User: The target is a DUF4279 domain-containing protein from Mesorhizobium.

Target sequence: MSPRPSLRFFGDTLDPQEISRQLACAPTTAERKGDLMGPKRNIIARTGGWKLSFVEGQGDQLDRQISRLLAATVASSEVWKHLTQAFEADVFCGVWLDEPMQGLSLEPATLAELGLRGLRLELDIYYSDPTDPEE

Starting nanobody, numbered sequentially along the chain: QVQLVETGGGLVQPGGSLRLSCTASGFYVDEFRITWYRQAPGKQRELVAVIYPIGGKTNYTDSVRGRFTISRDNTKNMVYLQMNSLKPEDTAVYYCNVRNSSSWGQGTQVTVSS

A model of the two together, with the target as the first chain:
Amino acid sequence: MSPRPSLRFFGDTLDPQEISRQLACAPTTAERKGDLMGPKRNIIARTGGWKLSFVEGQGDQLDRQISRLLAATVASSEVWKHLTQAFEADVFCGVWLDEPMQGLSLEPATLAELGLRGLRLELDIYYSDPTDPEE
Amino acid sequence: QVQLVETGGGLVQPGGSLRLSCTASGFYVDEFRITWYRQAPGKQRELVAVIYPIGGKTNYTDSVRGRFTISRDNTKNMVYLQMNSLKPEDTAVYYCNVRNSSSWGQGTQVTVSS
């Protein structure tokens, strides 16, 4: 199991440069609604987005990766509250289980870091049985 | 700002087909788990189909498996429910929902009647 969380903001009025300035952090990817995207520049962004993802710390427990992700930002609690009220915001992680049953723990401090910022934790958890047909 | 709008419902005879559409605003349909639900009169809302962001994996409730197909068009920011071989039991208001939110749209009525 190798979780890789990302901090995400979405919204039609999102200005990526303003998010970066308020969080003192450059995103991994970002766009405004209406931006031309894709290799042929033929895809129009249907909303604005700002995402920060880490590759470093693969294999670490999820709560340590979340804490590192949030520590890459520098902002007051008031700024966080404003941003998470103005935009659809979360920490998202796809989790691929190695076995049919595995546990996951988050420490109280990590939960508090998310809660104080107004961030939802979104986990999509998968297990592909090797004998299952592809769907 | 997050909105989902359901369209495409109607009256159809048993054995017929309909395609429902769910139009998203304020987020991307390939970044969140999107689920179709339905609610028949006097019954609880039930899950019909789900599509996940990573890998585009899908799943269905047993009563519709093989007849309904959930899909998405990321360019149009839309999710579809293709419903084939419709039965009177499929009569319901159909809703799409993002990440199992407690916020629901108006839904779209599907009526299967001879």

Expert: All structures and binding outcomes here are computed predictions, not experimental measurements.

User: Does Y28N enhance binding of the nanobody to the target?

Expert: Yes, it is predicted to enhance binding. In CDR1, Y28 lies against target F10, E31 and T47, hydrogen bonding to E31 and the T47 backbone. N28 instead hydrogen bonds to the backbone of target R46. Binder K57 and N74 gain contact with target Y126 and I43, while binder V2 leaves target E88 and binder E31 loses its salt bridge to R8. The smaller side chain may let the nanobody settle more favorably. This design becomes the reference.

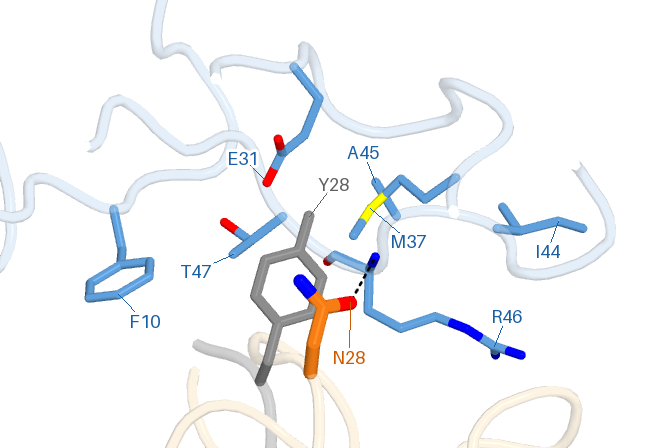
Y28N near target F10, E31, R46 and T47, with the old side chain gray, the new one orange and target residues blue. Here and below, any dashes link polar atoms that lie close in one sampled model; some don't hold up in repeat predictions, and the text doesn't count them.

User: N28Y/R33N: good idea or bad idea for binding?

Expert: Bad idea; predicted binding drops sharply. In the reference, N28 bonds to the target's R46 backbone, and R33, also in CDR1, forms salt bridges with target E122 and D124. The variant has no reliable pose, so its contacts are unknown and the two mutations cannot be judged separately.

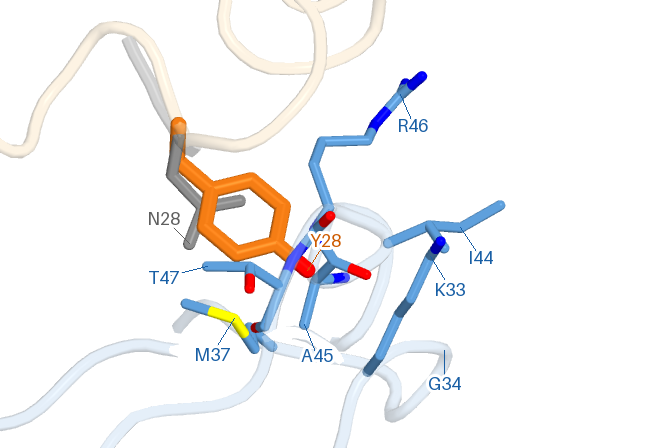
N28Y near target M37, R46 and T47, with the variant laid onto the earlier design's pose.

User: Predict the consequence of E31Q/Y52R for target engagement.

Expert: Weaker engagement is expected. Q31 keeps the backbone hydrogen bond to target R8 and the contact with F10. Being neutral, it escapes the like charge of target E31 but forfeits the salt bridge to K51. In CDR2, R52 touches target W96 and Y126, where the tyrosine rested on D124 and Y126. Losing either the charge or the ring could be responsible.

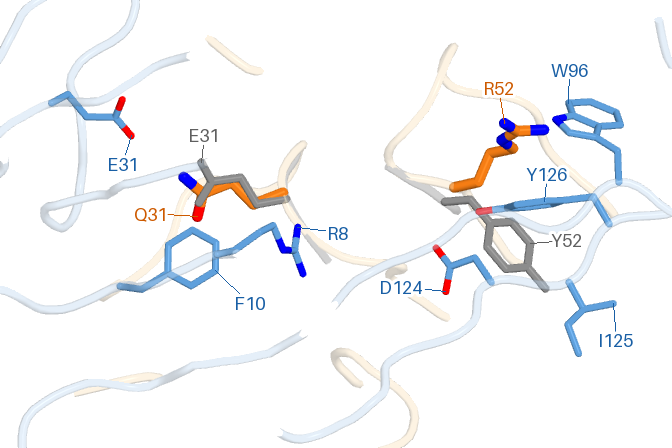
E31Q/Y52R with target R8, F10, E31, W96, D124 and Y126.

User: Should F32K bind the target worse than the reference?

Expert: Yes, it is predicted to bind worse. F32 in CDR1 rests against target F10. Lysine gives up that aromatic contact and, although it forms a salt bridge with target E88, sits near the positive R8 and R120. The new pairing apparently cannot repay the lost packing and added repulsion.

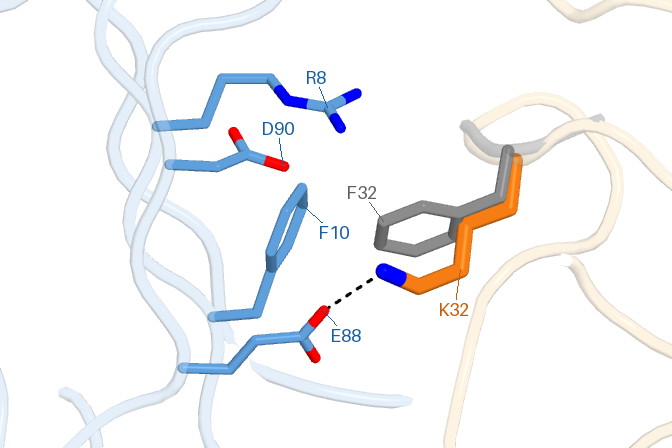
F32K among target R8, F10, E88 and D90.

User: Does Y52N/I54P make this a better binder?

Expert: No, a far worse one in the prediction. Both mutations are in CDR2. N52 keeps the contact with target Y126 but loses D124, and P54 keeps W96 but loses F92. Binder R99 also ends up near the like-charged target R8. Shorter side chains probably cover these strands poorly, and proline may distort the loop, but neither mutation is isolated.

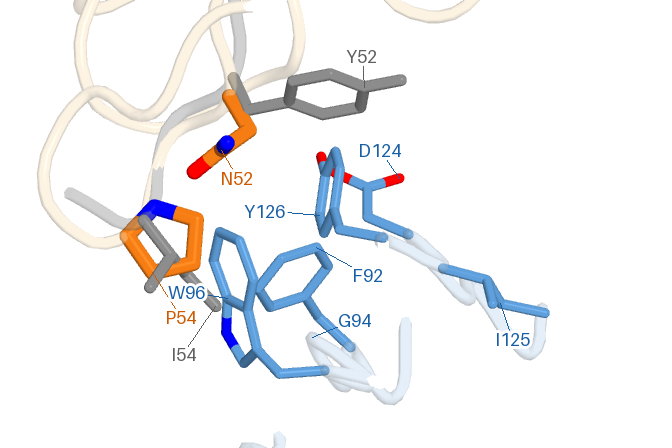
Y52N/I54P beside target F92, W96, D124 and Y126.

User: Say we put N28H into the binder. Gain, loss, or no real change?

Expert: A predicted loss. H28 preserves the hydrogen bond to the target's R46 backbone and adds packing against M37, A45 and R46, while framework residue N74 loses touch with target I43. The ring may be bulky enough to shift the neighboring framework, so extra local contact need not help.

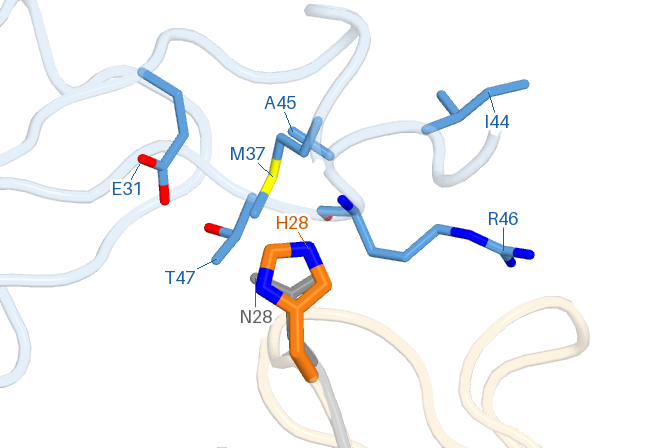
N28H beside target M37, A45 and R46.

User: Does D30M enhance binding?

Expert: Yes, the model predicts stronger binding. D30 in CDR1 has no consistent target contact, whereas M30 reaches target I43. Binder N28 also gains contact with target M37, and binder R33 hydrogen bonds to the L123 backbone. A flexible, nonpolar side chain plausibly suits the hydrophobic I43 and M37 better than a carboxylate does. The reference is now Y28N/D30M.

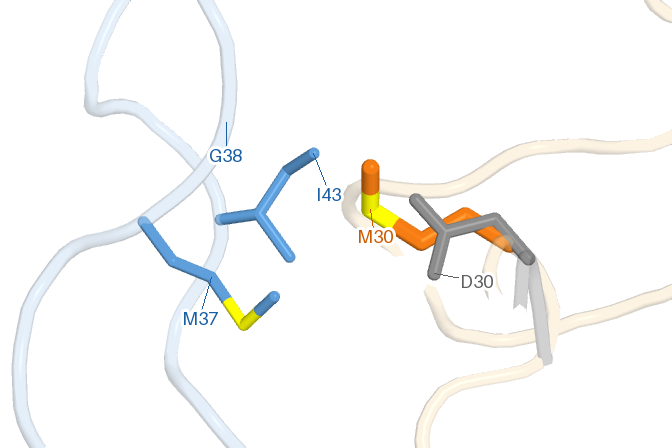
D30M near target M37, G38 and I43.

User: Is N28K/P53M a good or a bad idea?

Expert: A bad one, with a large predicted drop. K28 trades the hydrogen bond to the target's R46 backbone for one to T47, touches F10 and forms a salt bridge with target E31. In CDR2, M53 keeps proline's contact with target F92 and adds a backbone hydrogen bond to D124. These contacts do not explain the loss, though lysine occupies much the same site as the original tyrosine.

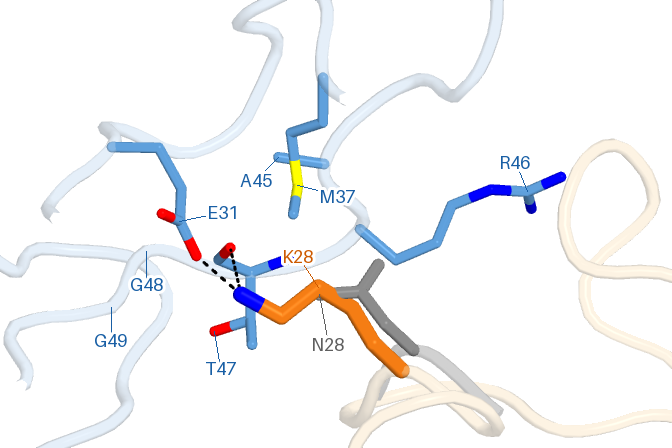
N28K near target E31, M37, R46 and T47.

User: What would N28T/K57I do to target engagement?

Expert: It is expected to weaken it greatly. T28 still bonds to the target's R46 backbone but loses the contact with M37. In CDR2, I57 lies against target Y126, where K57 lay against W96. Such modest shifts hardly account for so large a drop, and either mutation could be the cause.

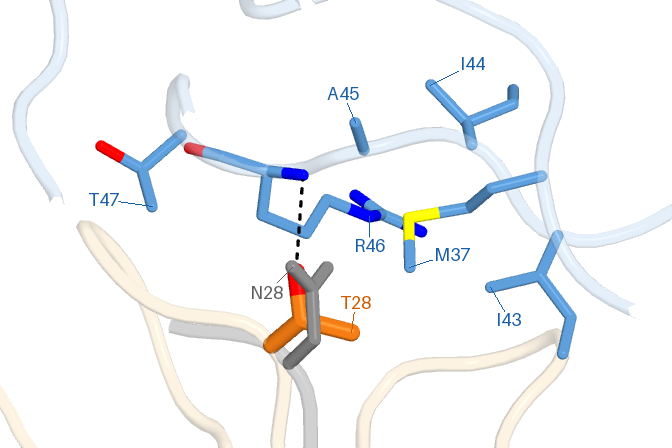
N28T beside target M37, A45 and R46.

User: Would Y52F bind worse than the reference?

Expert: No, predicted binding is about the same. F52 keeps the ring against target D124 and Y126. The tyrosine's hydrogen bond to the I125 backbone disappears, as does the one from binder R33 to the L123 backbone. This suggests that the hydroxyl is dispensable as long as the ring remains. The reference keeps Y52.

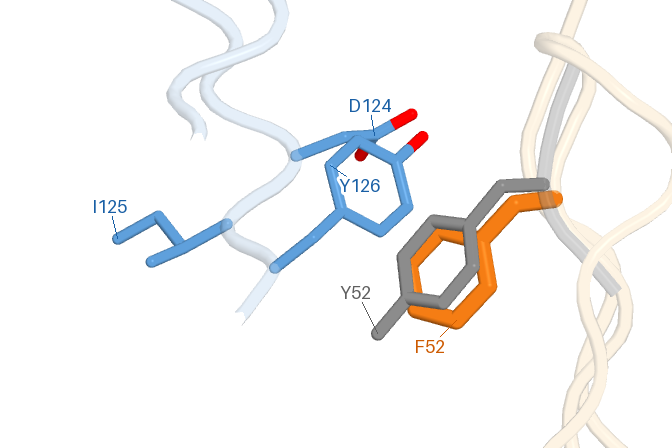
Y52F against target D124, I125 and Y126.

User: Does N28Y alone make this a better binder?

Expert: No, it is modelled as far worse. Tyrosine returns to target F10, E31 and T47 and gives up the hydrogen bond to the R46 backbone. Several starting contacts reappear, including binder V2 with target E88, while M30 loses target I43 and R33 loses the L123 backbone. The large ring seems to hold the nanobody in its earlier, less favorable position.

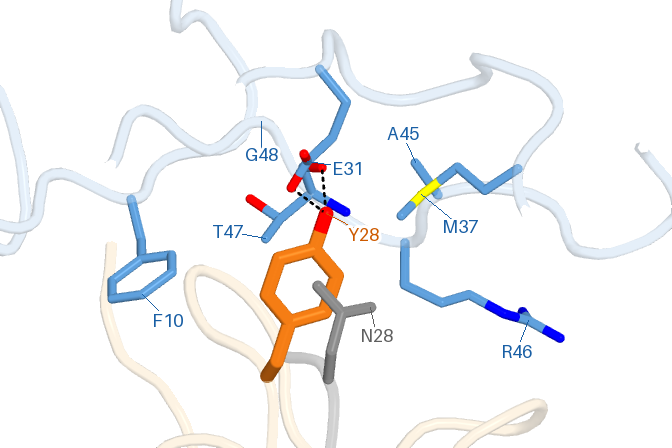
N28Y near target F10, E31, R46 and T47.

User: Suppose we introduce R33K. Gain, loss, or no real change?

Expert: No real change is predicted. R33 forms salt bridges with target E122 and D124 and hydrogen bonds to the L123 backbone, whereas K33 only grazes D124. The contacts would suggest a loss. Perhaps a positive charge near this acidic strand is enough without exact pairing. R33 stays.

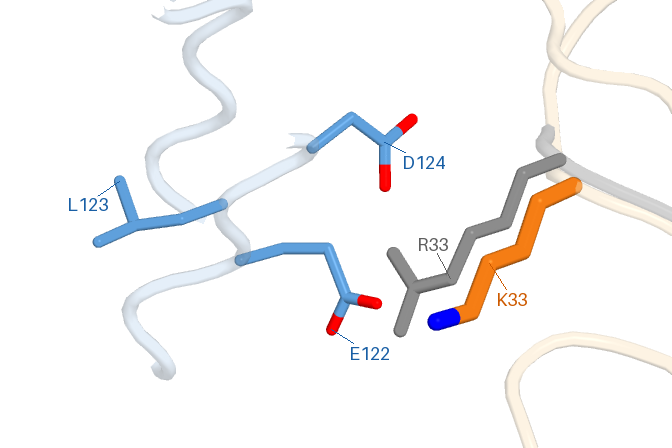
R33K beside target E122, L123 and D124.

User: Does the E31L variant enhance binding?

Expert: No, it greatly reduces predicted binding. Binder E31 touches target F10, bonds through its backbone to R8 and forms a salt bridge with K51. With leucine, the model finds no dependable pose. A nonpolar side chain cannot pair with K51 and is probably ill suited to such charged surroundings.

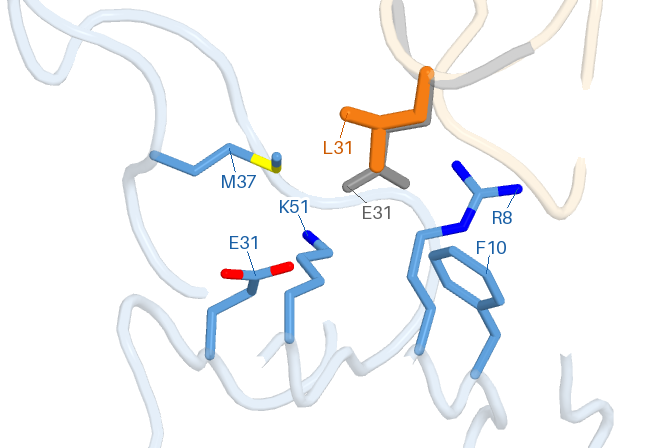
E31L near target R8, F10, E31 and K51, with the variant laid onto the earlier design's pose.

User: How about E31D/P53A, good idea or bad?

Expert: Good idea; predicted affinity rises. D31 keeps the interactions with target R8, F10 and K51, and the shorter side chain no longer crowds the negative target E31. A53 loses proline's contact with target F92, but it has a backbone NH, which proline lacks, and its backbone now hydrogen bonds to D124. Binder Y52 also gains contact with target I125. Either mutation could supply the gain, and both join the reference.

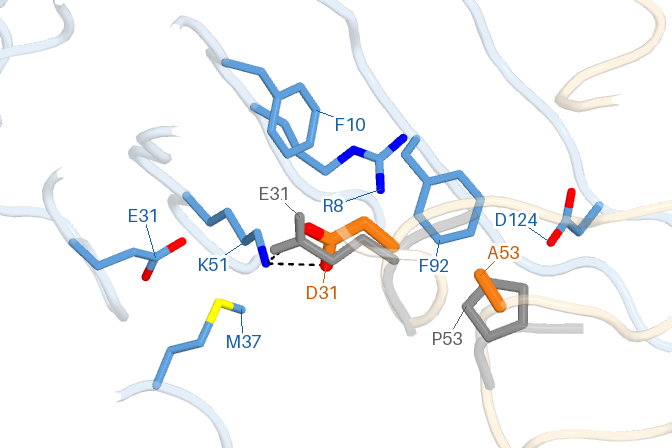
E31D/P53A with target R8, F10, E31, K51, F92 and D124.

User: Predict the effect of I54F on engagement.

Expert: Engagement is expected to stay about the same. I54 touches target F92, and phenylalanine extends that contact to G94 and W96. This surface appears to accept a larger hydrophobic side chain without rewarding it, so the reference keeps I54.

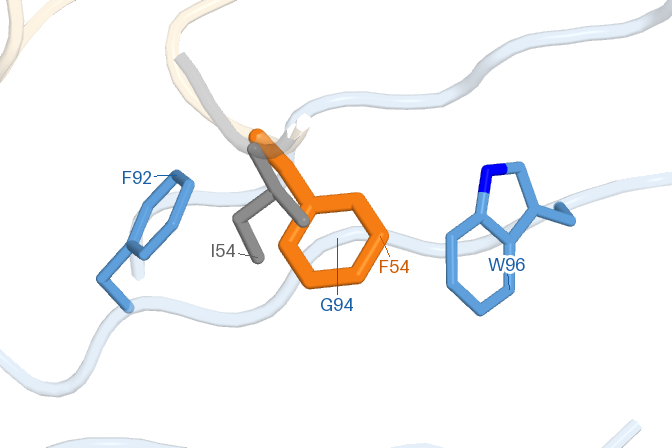
I54F against target F92, G94 and W96.

User: Should K57Q bind worse than the reference?

Expert: No, the prediction puts them about level. K57 rests on target Y126, while Q57 rests on W96. The lysine makes no salt bridge here, which may be why its charge can go at little cost. The mutation is not carried forward.

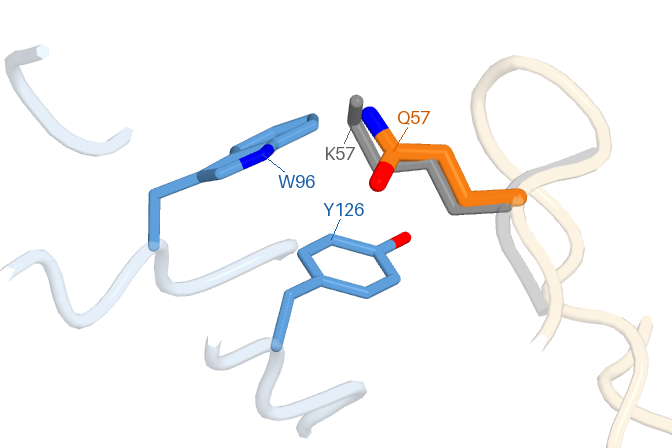
K57Q near target W96 and Y126.

User: Does T58I improve the binder?

Expert: No, predicted binding is essentially no different. T58 in CDR2 has no lasting target contact, and isoleucine merely brushes target E135 at the end of the chain. There seems to be little here for a hydrophobic side chain to bury. T58 stays.

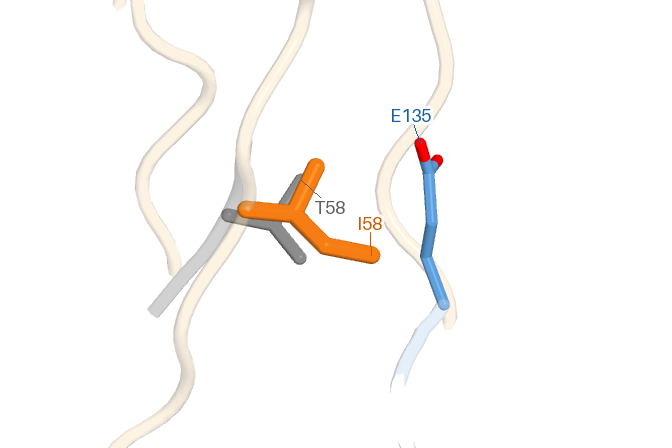
T58I near target E135.

User: Say we make N28Y/R99W. Gain, loss, or no real change?

Expert: A large predicted loss. Y28 again exchanges the target's R46 backbone for F10, E31 and T47. In CDR3, R99 forms salt bridges with target E88 and D90 despite the nearby positive R120, while W99 only lies against E88, R120 and E122. Binder Y52 also loses target I125. Since N28Y alone does great predicted harm in the previous reference, the effect of R99W remains uncertain.

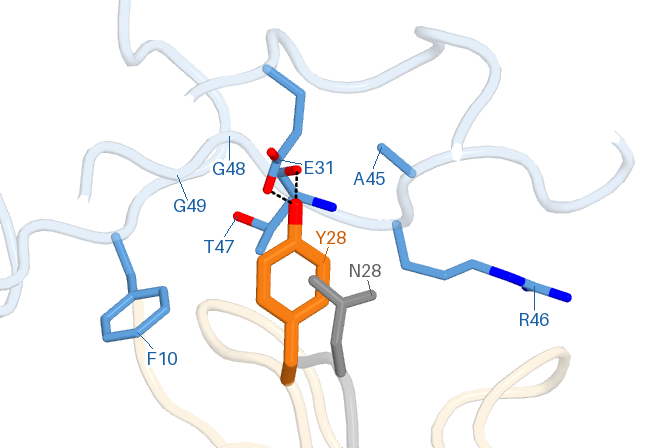
N28Y near target F10, E31, R46 and T47.

User: Which design is best overall, and what does this target want from a binder?

Expert: Y28N/D30M/E31D/P53A is best, with a confidently modelled interface and far better predicted binding than the start.

Its sequence is: QVQLVETGGGLVQPGGSLRLSCTASGFNVMDFRITWYRQAPGKQRELVAVIYAIGGKTNYTDSVRGRFTISRDNTKNMVYLQMNSLKPEDTAVYYCNVRNSSSWGQGTQVTVSS

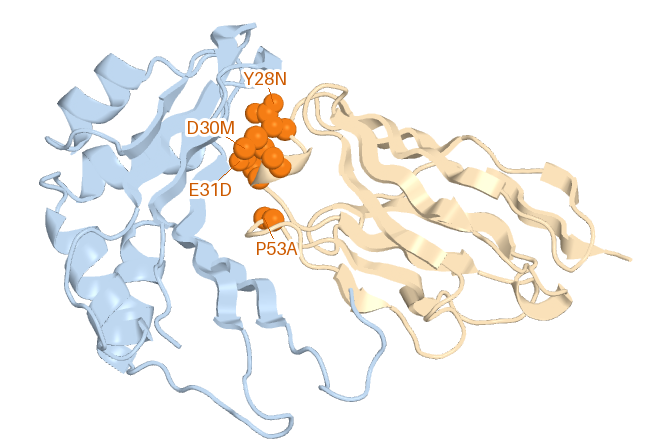
The final complex, with the target pale blue, the binder pale orange and side chains that differ from the start as orange spheres.

The predictions depend most clearly on CDR1. They favor asparagine at binder position 28, bonded to the target's R46 backbone, and methionine at 30, near target M37 and I43. Position 31 does best with an acid paired to target K51, and 32 with phenylalanine against F10. Both arginine and lysine serve at 33, facing target E122 and D124.

In CDR2, the favored designs have an aromatic ring at 52 over target D124 and Y126, and a hydrophobic residue at 54 on F92. Alanine at 53 bonds through its backbone to D124, though its benefit is seen only together with D31. Positions 57 and 58 tolerate the single mutations tried. Binder R99 pairs with target E88 and D90, but is never changed alone.

The predictions argue against tyrosine or histidine at 28, leucine at 31, lysine at 32, and replacing both 52 and 54 with asparagine and proline. They favor a compact amide and well-placed charges over simply adding contact.